The starting design is an 89-residue helical minibinder directed at ComG operon protein 7 from Piscibacillus halophilus. Its third helix lies along a target helix and a neighboring loop, with support from its first helix. All structures and effects on binding described here are computed, and none has been tested by experiment.

Target sequence: MLIVSTYVLMVWHTENEHLEHIQLNNQQQTIQNLIETSLHEFYYSLDTLDIQYDEQSINFEYETGVATIYYSLNDEHTLKLKVTIQLSEEPNQIFEHHTHWNV

Starting binder: MDIKKLFEEGEAAIAAAEAILDSPGEMSDDDRKKLVTQGLKELTKAQKDLKNFKPDDDDKNDPNIKYERDQFNNYFEALIRLLKKLQDA

Structure prediction before any mutation:
Amino acid sequence: MLIVSTYVLMVWHTENEHLEHIQLNNQQQTIQNLIETSLHEFYYSLDTLDIQYDEQSINFEYETGVATIYYSLNDEHTLKLKVTIQLSEEPNQIFEHHTHWNV
Amino acid sequence: MDIKKLFEEGEAAIAAAEAILDSPGEMSDDDRKKLVTQGLKELTKAQKDLKNFKPDDDDKNDPNIKYERDQFNNYFEALIRLLKKLQDA
């Protein structure tokens, strides 16, 4: 399945990028890990979700923070995604990442 | 135990879990249940071993070690939830 193969390559690339960014700020590294991990978990959760044009959300809790993924159909073939990250160490700050997936 | 070996074991557990998640419909129910059970066992062992690892003084403040442990732990949590959901399906 093409989507599965693309996701595996994305995860592999992400792991290598983390190794290359060892010098980055620890907070930035944690945010990146949470975005990538939550999108990975969301990808495998897609077939259990009722995807609609109205925005919906799902939470993924991790030791280093909570990721909330807001998702909606942009059109028949595009899923609009917003990931918000709340770090366990600084819960008053919220970080956002926006992306789109072809489905 | 060498922390690099723990990371290698973690990578193997992750790869095995992803293989199951990528192809659940391509196996019998019995084969899937066996692989999911084994995958959960391997992920749980890898998570426990990494969590219990006690670095020596040179390693315990190494930011590269902390970063990679956090990355693996988050992936273990995600994959364990996913395999448990597949086990119950």
């Amino acid at each position: 399945m093409l989507i599965v193969s693309t996701y595996v390559l994305m995860v592999w690339h992400t792991e290598n990028e983390h190794l290359e960014h060892i010098q980055l700020n620890n907070q930035q590294q944690t945010i990146q890990n949470l975005i990538e991990t939550s999108l990975h978990e969301f990808y495998y959760s897609l077939d259990t979700l009722d995807i609609q044009y109205d925005e919906q959300s799902i939470n993924f809790e991790y030791e280093t923070g909570v990721a909330t993924i807001y998702y909606s159909l942009n059109d028949e073939h595009t899923l609009k995604l917003k990931v918000t990250i709340q770090l366990s160490e600084e819960p008053n700050q919220i970080f956002e990442h926006h992306t789109h997936w072809n489905v | 135990m060498d922390i690099k070996k723990l990371f290698e074991e973690g990578e193997a557990a992750i790869a095995a879990a992803e293989a199951i998640l990528d192809s659940p419909g391509e196996m019998s129910d019995d084969d899937r249940k066996k692989l999911v059970t084994q995958g959960l066992k391997e992920l749980t062992k890898a998570q426990k071993d990494l969590k219990n690892f006690k670095p020596d003084d040179d390693d315990k403040n190494d930011p590269n070690i902390k970063y990679e442990r956090d990355q693996f732990n988050n992936y273990f949590e995600a994959l364990i939830r996913l395999l448990k959901k597949l086990q119950d399906a």

On the binder's third helix, Tyr67, Gln71, Tyr75, Ala78 and Leu82 follow the target helix from Gln29 to Tyr44. Asp70, Asn73, Asn74 and Glu77 face the target loop from Tyr62 to Thr64, and Arg81 pairs with target Glu41. From the first helix, Glu18, Leu21 and Asp22 reach target His40 and Tyr44. Each step substitutes binder residues in the current lead, initially this design, and is ranked against it on predicted binding.

Step 1 makes Ala78Leu on the third helix, where the alanine rests against target Glu41. The variant ranks far lower. It cannot be placed reliably on the target, which suggests that the helices approach too closely here to admit a leucine.

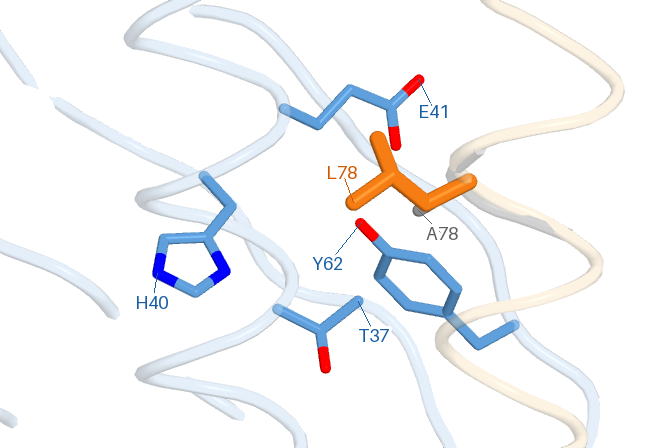
Ala78Leu near target Thr37, His40, Glu41 and Tyr62, with the old side chain in gray, the new one in orange and target residues in blue. In every panel, a dashed line is a polar contact in that particular model; some don't hold up in repeat predictions, and the text doesn't count them.

Step 2 combines Glu18Ile, Tyr67Gln and Ala89Gln. Glu18 hydrogen-bonds to target His40, Tyr67 lies against target Gln29, and terminal Ala89 has no regular contact. The result ranks higher and becomes the current lead. Gln67 keeps the Gln29 contact, meets target Asn26, and hydrogen-bonds to its backbone and to Thr30. Ile18 only grazes target Tyr44, and Gln89 stays free. An amide plausibly suits this polar patch, although no substitution is isolated.

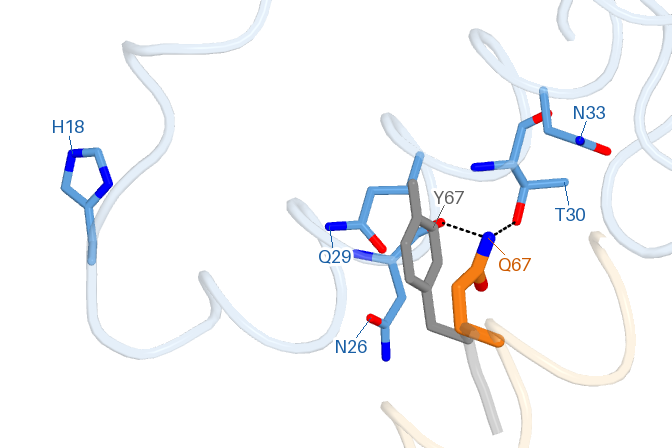
Tyr67Gln with target His18, Asn26, Gln29, Thr30 and Asn33.

Step 3 pairs Ala78Ser with Leu82Gln. Both original residues touch target Glu41, and Leu82 also meets Tyr44. The pair ranks much lower, even though Ser78 hydrogen-bonds to Glu41 and Gln82 retains both neighbors. Burying polar groups may cost more than the new bond repays.

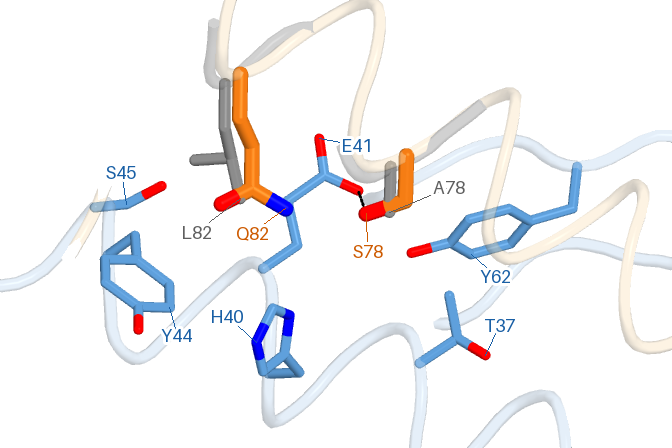
Ala78Ser and Leu82Gln with target Thr37, His40, Glu41, Tyr44, Ser45 and Tyr62.

Step 4 introduces Gln71Val, Tyr75Phe and Glu77Phe. Gln71 contacts target Asn33, while Tyr75 sits against Thr37 and, in this lead, hydrogen-bonds to Glu36. Glu77 touches target Tyr62 and bonds to the backbone of Glu63, close to that residue's negative charge. The design ranks far lower, and the binder shifts. Val71 and Phe75 still meet Asn33 and Thr37, and Phe77 touches Glu63, but the hydrogen bonds and the Tyr62 contact from position 77 disappear. These losses may together loosen the helix's alignment.

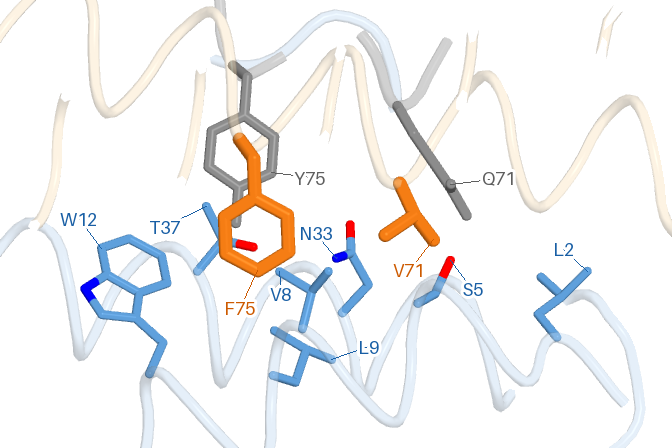
Gln71Val and Tyr75Phe with target residues including Trp12, Asn33 and Thr37.

In step 5, Lys51Arg accompanies Ala78Leu. Lys51, on the second helix, forms a salt bridge with target Glu63 in the current lead, and Ala78 adjoins Glu41. The ranking falls sharply, and no dependable binding arrangement emerges. Leu78 was enough to do this in step 1, so little can be inferred about Arg51.

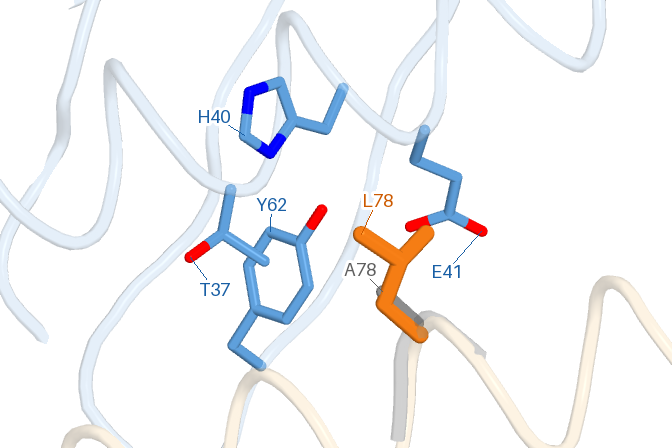
Ala78Leu overlaid on the earlier design's pose, with target Thr37, His40, Glu41 and Tyr62.

Step 6 tests Gln67Lys and Leu82Met, changing the hydrogen-bonding partner of target Asn26 and Thr30 and the leucine against Glu41 and Tyr44. This variant ranks far lower, with an uncertain position on the target. Lysine cannot accept hydrogen bonds as an amide does, and methionine is more flexible than leucine; either could contribute.

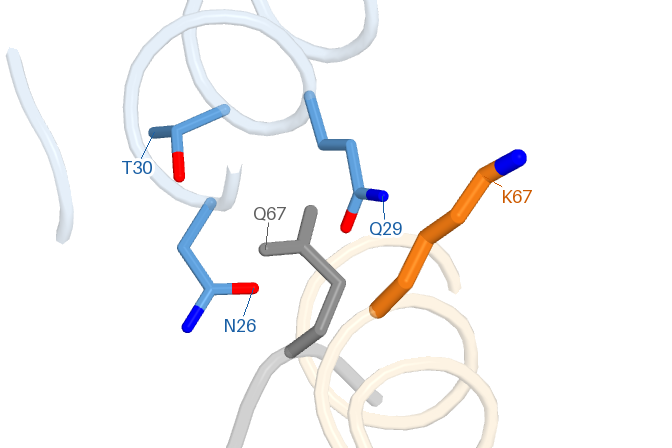
Gln67Lys with target Asn26, Gln29 and Thr30.

Step 7 makes Arg81Ser alone. The arginine forms a salt bridge with target Glu41 and a hydrogen bond to the backbone of Glu61. With serine, the design ranks far lower and has no well-defined placement. A short, neutral side chain presumably cannot link the target's helix and strand as arginine does.

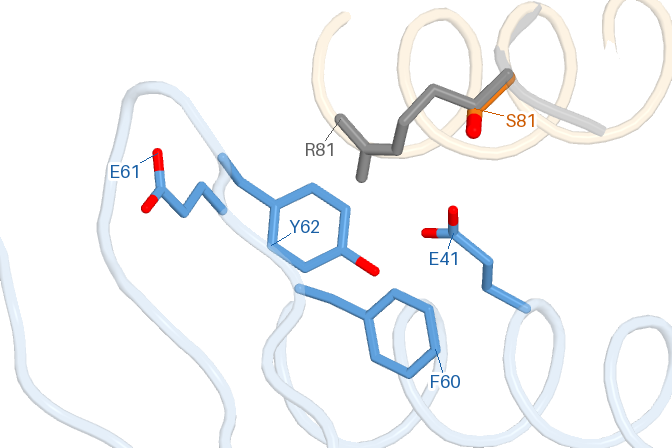
Arg81Ser superimposed on the earlier design's pose, with target Glu41, Phe60, Glu61 and Tyr62.

Step 8 couples Leu21Ala with Gln67Arg. Leu21 leans from the first helix onto target Tyr44, and Gln67 bonds to Asn26 and Thr30. The combination ranks much lower, and its docking is unresolved. Reduced cover for the tyrosine ring, a poor fit for arginine, or both may be responsible.

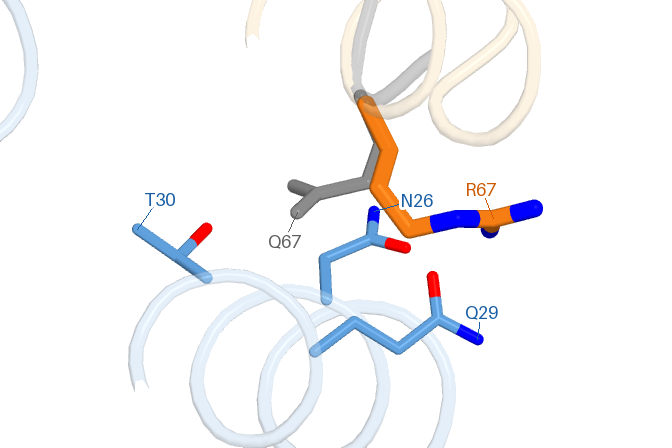
Gln67Arg laid onto the earlier design's pose, with target Asn26, Gln29 and Thr30.

Step 9 alters the same Tyr44 contact and hydrogen-bonding site with Leu21Gln and Gln67Phe. The variant ranks well below the current lead, a large drop, and the binder moves. Gln21 still meets target Tyr44, while Phe67 lies against Gln29 and Thr30 without hydrogen bonds. Binder Ile18 gains contact with target His40, but Asp22 no longer rests against Tyr44. Each new side chain seems less suited to the polarity of its partners.

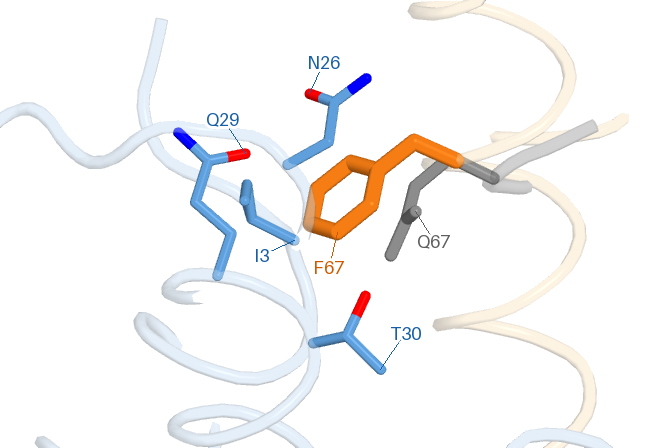
Gln67Phe with target Ile3, Asn26, Gln29 and Thr30.

Step 10 makes Pro63Asp and Tyr75Pro on the third helix. Pro63 touches target Ile22, and Tyr75 engages Glu36 and Thr37. The ranking is essentially unchanged, so the current lead stays. In a shifted arrangement, Asp63 has no lasting contact and Pro75 meets target Trp12. Binder Gln71 gains a backbone hydrogen bond to target Asn33 and Asn74 reaches Thr37, while Gln67 leaves Gln29 and Asp70 leaves Thr64. Gains may offset losses, although such tolerance of a mid-helix proline is surprising.

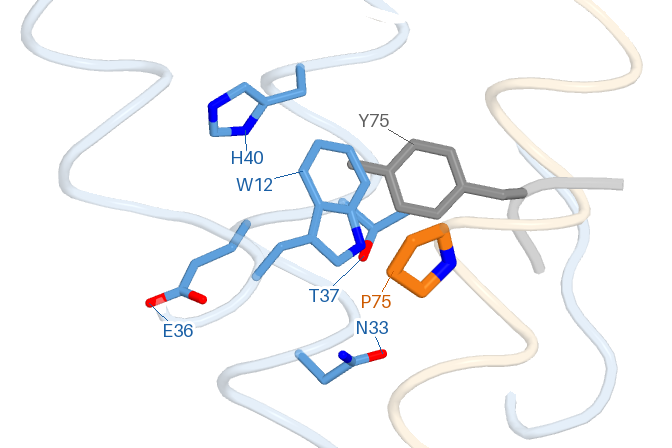
Tyr75Pro with target Trp12, Asn33, Glu36, Thr37 and His40.

In step 11, Gln67Met and Arg81Phe replace the residues that bond to target Asn26 and Thr30 and to Glu41 and Glu61, respectively. The design ranks far lower and cannot be positioned with confidence. As in step 7, losing the arginine's charge and hydrogen bonding could alone account for this.

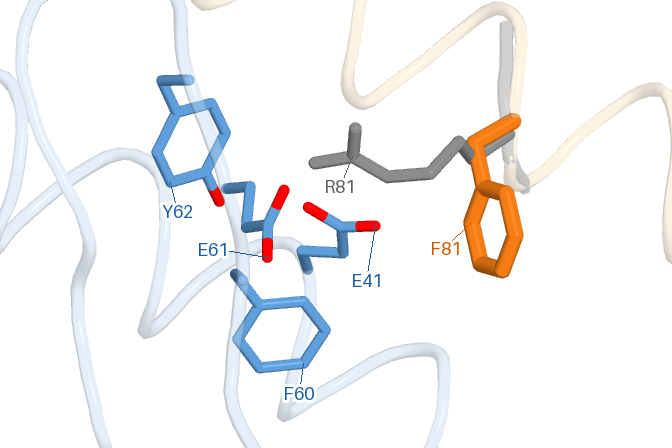
Arg81Phe overlaid on the earlier design's pose, with target Glu41, Phe60, Glu61 and Tyr62.

Step 12 joins Gln67Met to Leu82Phe, again changing the amide beside target Asn26 and Thr30, now with the leucine at Glu41 and Tyr44. A steep fall in rank follows, with no reliable model of the complex. Methionine lacks the amide's bonds and phenylalanine may be too bulky, but the two effects cannot be separated.

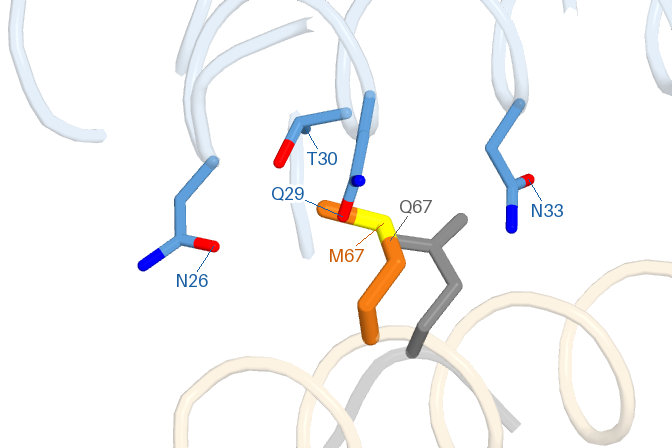
Gln67Met with target Asn26, Gln29, Thr30 and Asn33.

Step 13 combines Lys51Arg, Asn74Gln and Glu77Arg. Lys51 pairs with target Glu63, Asn74 hydrogen-bonds to Asn33 and Thr64 while touching Tyr62, and Glu77 contacts Tyr62 and the Glu63 backbone. The trio ranks far lower, leaving the binder's placement uncertain. Added positive charge near Glu63 is evidently not sufficient, and lengthening residue 74 may disrupt closely spaced hydrogen bonds.

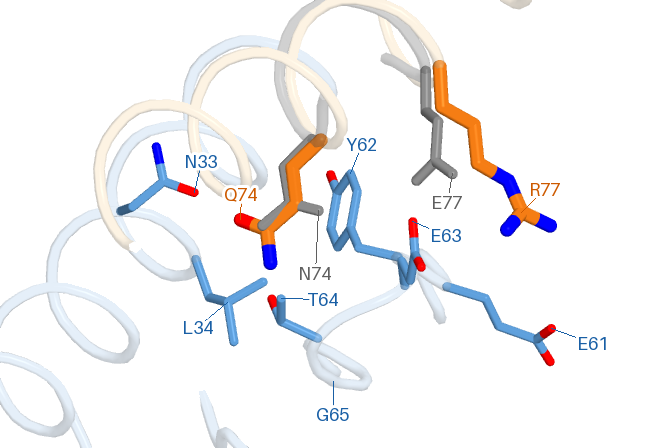
Asn74Gln and Glu77Arg laid onto the earlier design's pose, with target Asn33, Leu34 and Glu61 through Gly65.

Step 14 makes Glu77Ile alone, replacing the acid that touches target Tyr62 and bonds to the backbone of the like-charged Glu63. It ranks higher and is carried forward as the current lead. Ile77 nestles against both residues. Binder Asn74 gains a hydrogen bond to the target's Thr64 backbone, and Asn73 trades its bond to Glu63 for simple contact. Isoleucine probably relieves charge repulsion while preserving the Tyr62 contact that Phe77 lacked in step 4.

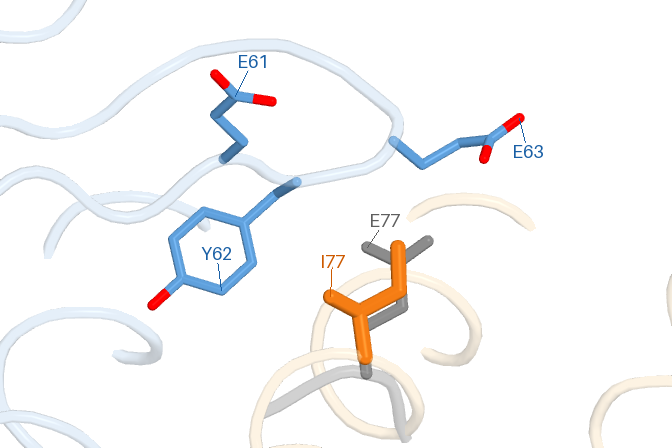
Glu77Ile with target Glu61, Tyr62 and Glu63.

Step 15 introduces Pro24Ala on the first helix and Leu79Asp on the third; neither original residue consistently touches the target. The variant ranks higher, and both substitutions enter the current lead. Asp79 lies against target His40 and hydrogen-bonds to it, binder Ile18 also reaches His40, and Ala24 remains out of contact. A carboxylate is a natural partner for histidine, though an effect of Ala24 on the fold cannot be excluded.

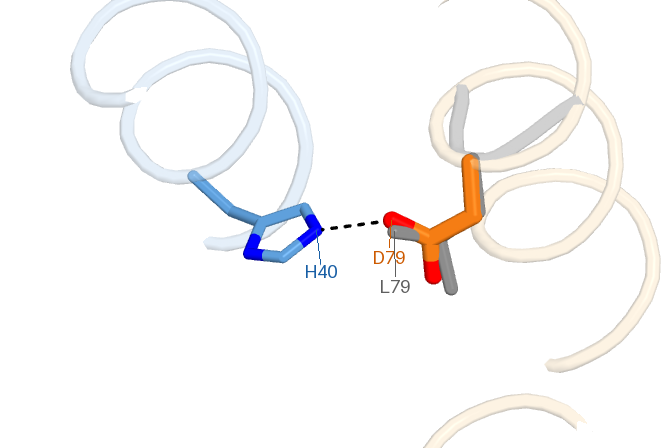
Leu79Asp with target His40, the previous binder being laid onto the new pose.

Step 16 tests Lys66Glu and Gln67Leu. Lys66 only brushes target Glu89, and Gln67 now touches Gln29 and bonds to Thr30. The design ranks about level with the current lead, which is retained. Glu66 makes no regular contact, and Leu67 keeps only Gln29. Binder Asn73 returns to hydrogen bonding with target Glu63, and Asp70 is no longer close to that like charge. The Thr30 bond thus appears dispensable in this setting, or is compensated.

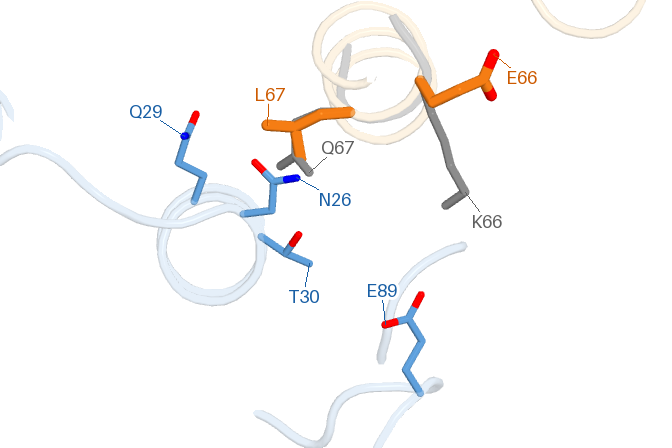
Lys66Glu and Gln67Leu with target Asn26, Gln29, Thr30 and Glu89.

Step 17 makes Ile14Ala and Glu68Asp, at first- and third-helix positions without persistent target contacts. The rank hardly moves, and neither is adopted. The new residues also stay clear of the target, which probably explains the tolerance. Binder Asn73 and Asp70 adjust as in step 16, and Asp79 rests less closely against target His40.

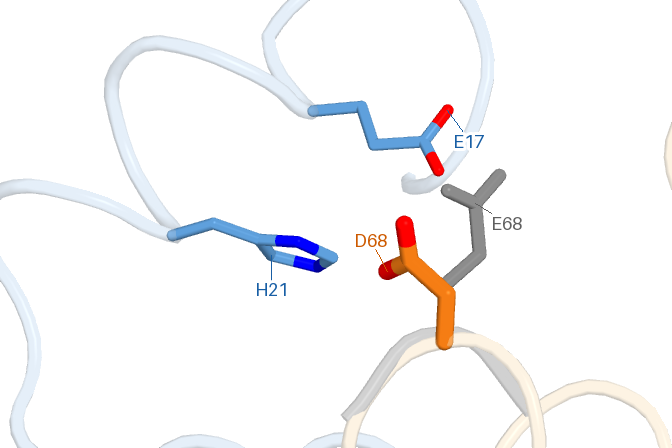
Glu68Asp with target Glu17 and His21, the previous binder being overlaid on the new pose.

Step 18 pairs Asn74Ser with Leu82Tyr. Asn74 touches target Tyr62 and hydrogen-bonds to Asn33, Thr64 and the loop backbone, while Leu82 contacts Glu41 and Tyr44. The variant ranks far lower and has no convincing placement. Serine may be too short to sustain that network, and tyrosine may crowd the leucine's site.

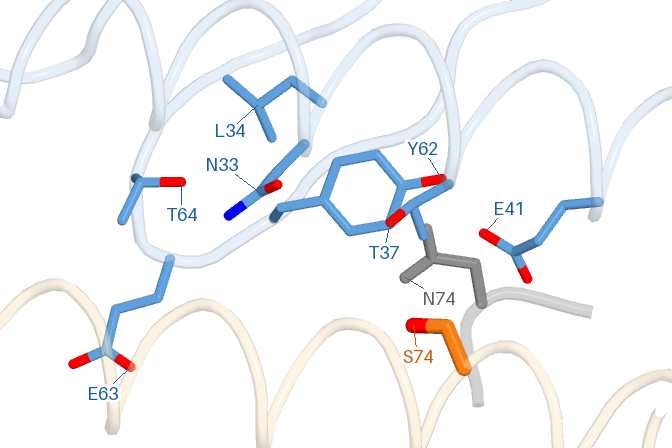
Asn74Ser with target Asn33, Leu34, Thr37, Glu41, Tyr62, Glu63 and Thr64.

Step 19 makes Glu68Lys, reversing the charge of a third-helix residue with no stable target contact. It ranks about the same, and the current lead stands. Lys68 likewise finds no partner, so charge here appears to matter little.

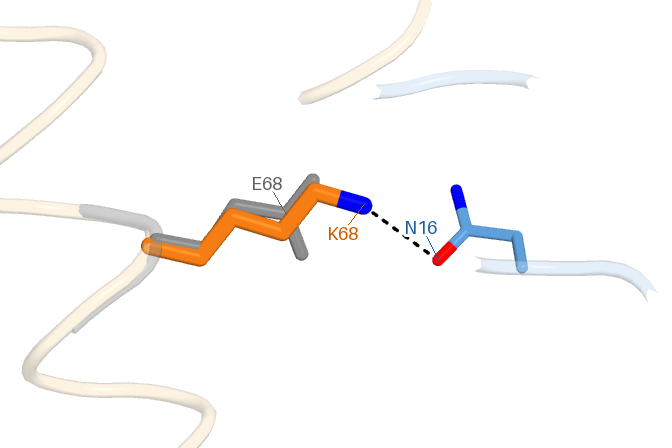
Glu68Lys with target Asn16, the previous binder being superimposed on the new pose.

The best design overall is the lead from step 15, carrying Glu18Ile, Pro24Ala, Tyr67Gln, Glu77Ile, Leu79Asp and Ala89Gln. It ranks far higher than the start, and its interface is predicted with confidence.

Final binder: MDIKKLFEEGEAAIAAAIAILDSAGEMSDDDRKKLVTQGLKELTKAQKDLKNFKPDDDDKNDPNIKQERDQFNNYFIADIRLLKKLQDQ

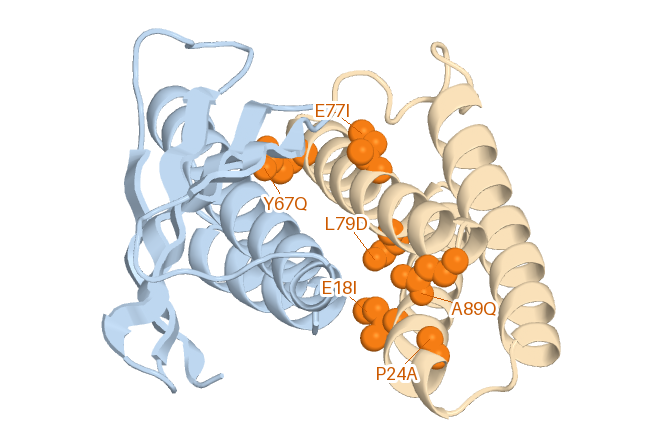
The final complex, with the target in pale blue, the binder in pale orange and side chains that differ from the start as orange spheres.

Against this target, the predictions favor a helix that fits closely between the face bearing Asn33 to Tyr44 and the loop from Tyr62 to Thr64. Single substitutions give the clearest evidence: a small alanine at binder position 78 beside target Glu41, arginine at 81 to link Glu41 with the Glu61 backbone, and isoleucine in place of an acid at 77 against Tyr62 and Glu63.

Combined substitutions give less direct support for asparagine at binder position 74 to tie the target's helix to its loop, leucines at 21 and 82 around target Tyr44, and aspartate at 79 facing His40. Glutamine suits position 67 near target Gln29 and Thr30, though a leucine variant ranks similarly, and position 68 tolerates either charge. The predictions argue against bulk at 78, loss of the arginine at 81 and negative charge at 77, and more tentatively against resizing residue 74 or placing polar or aromatic side chains at 82.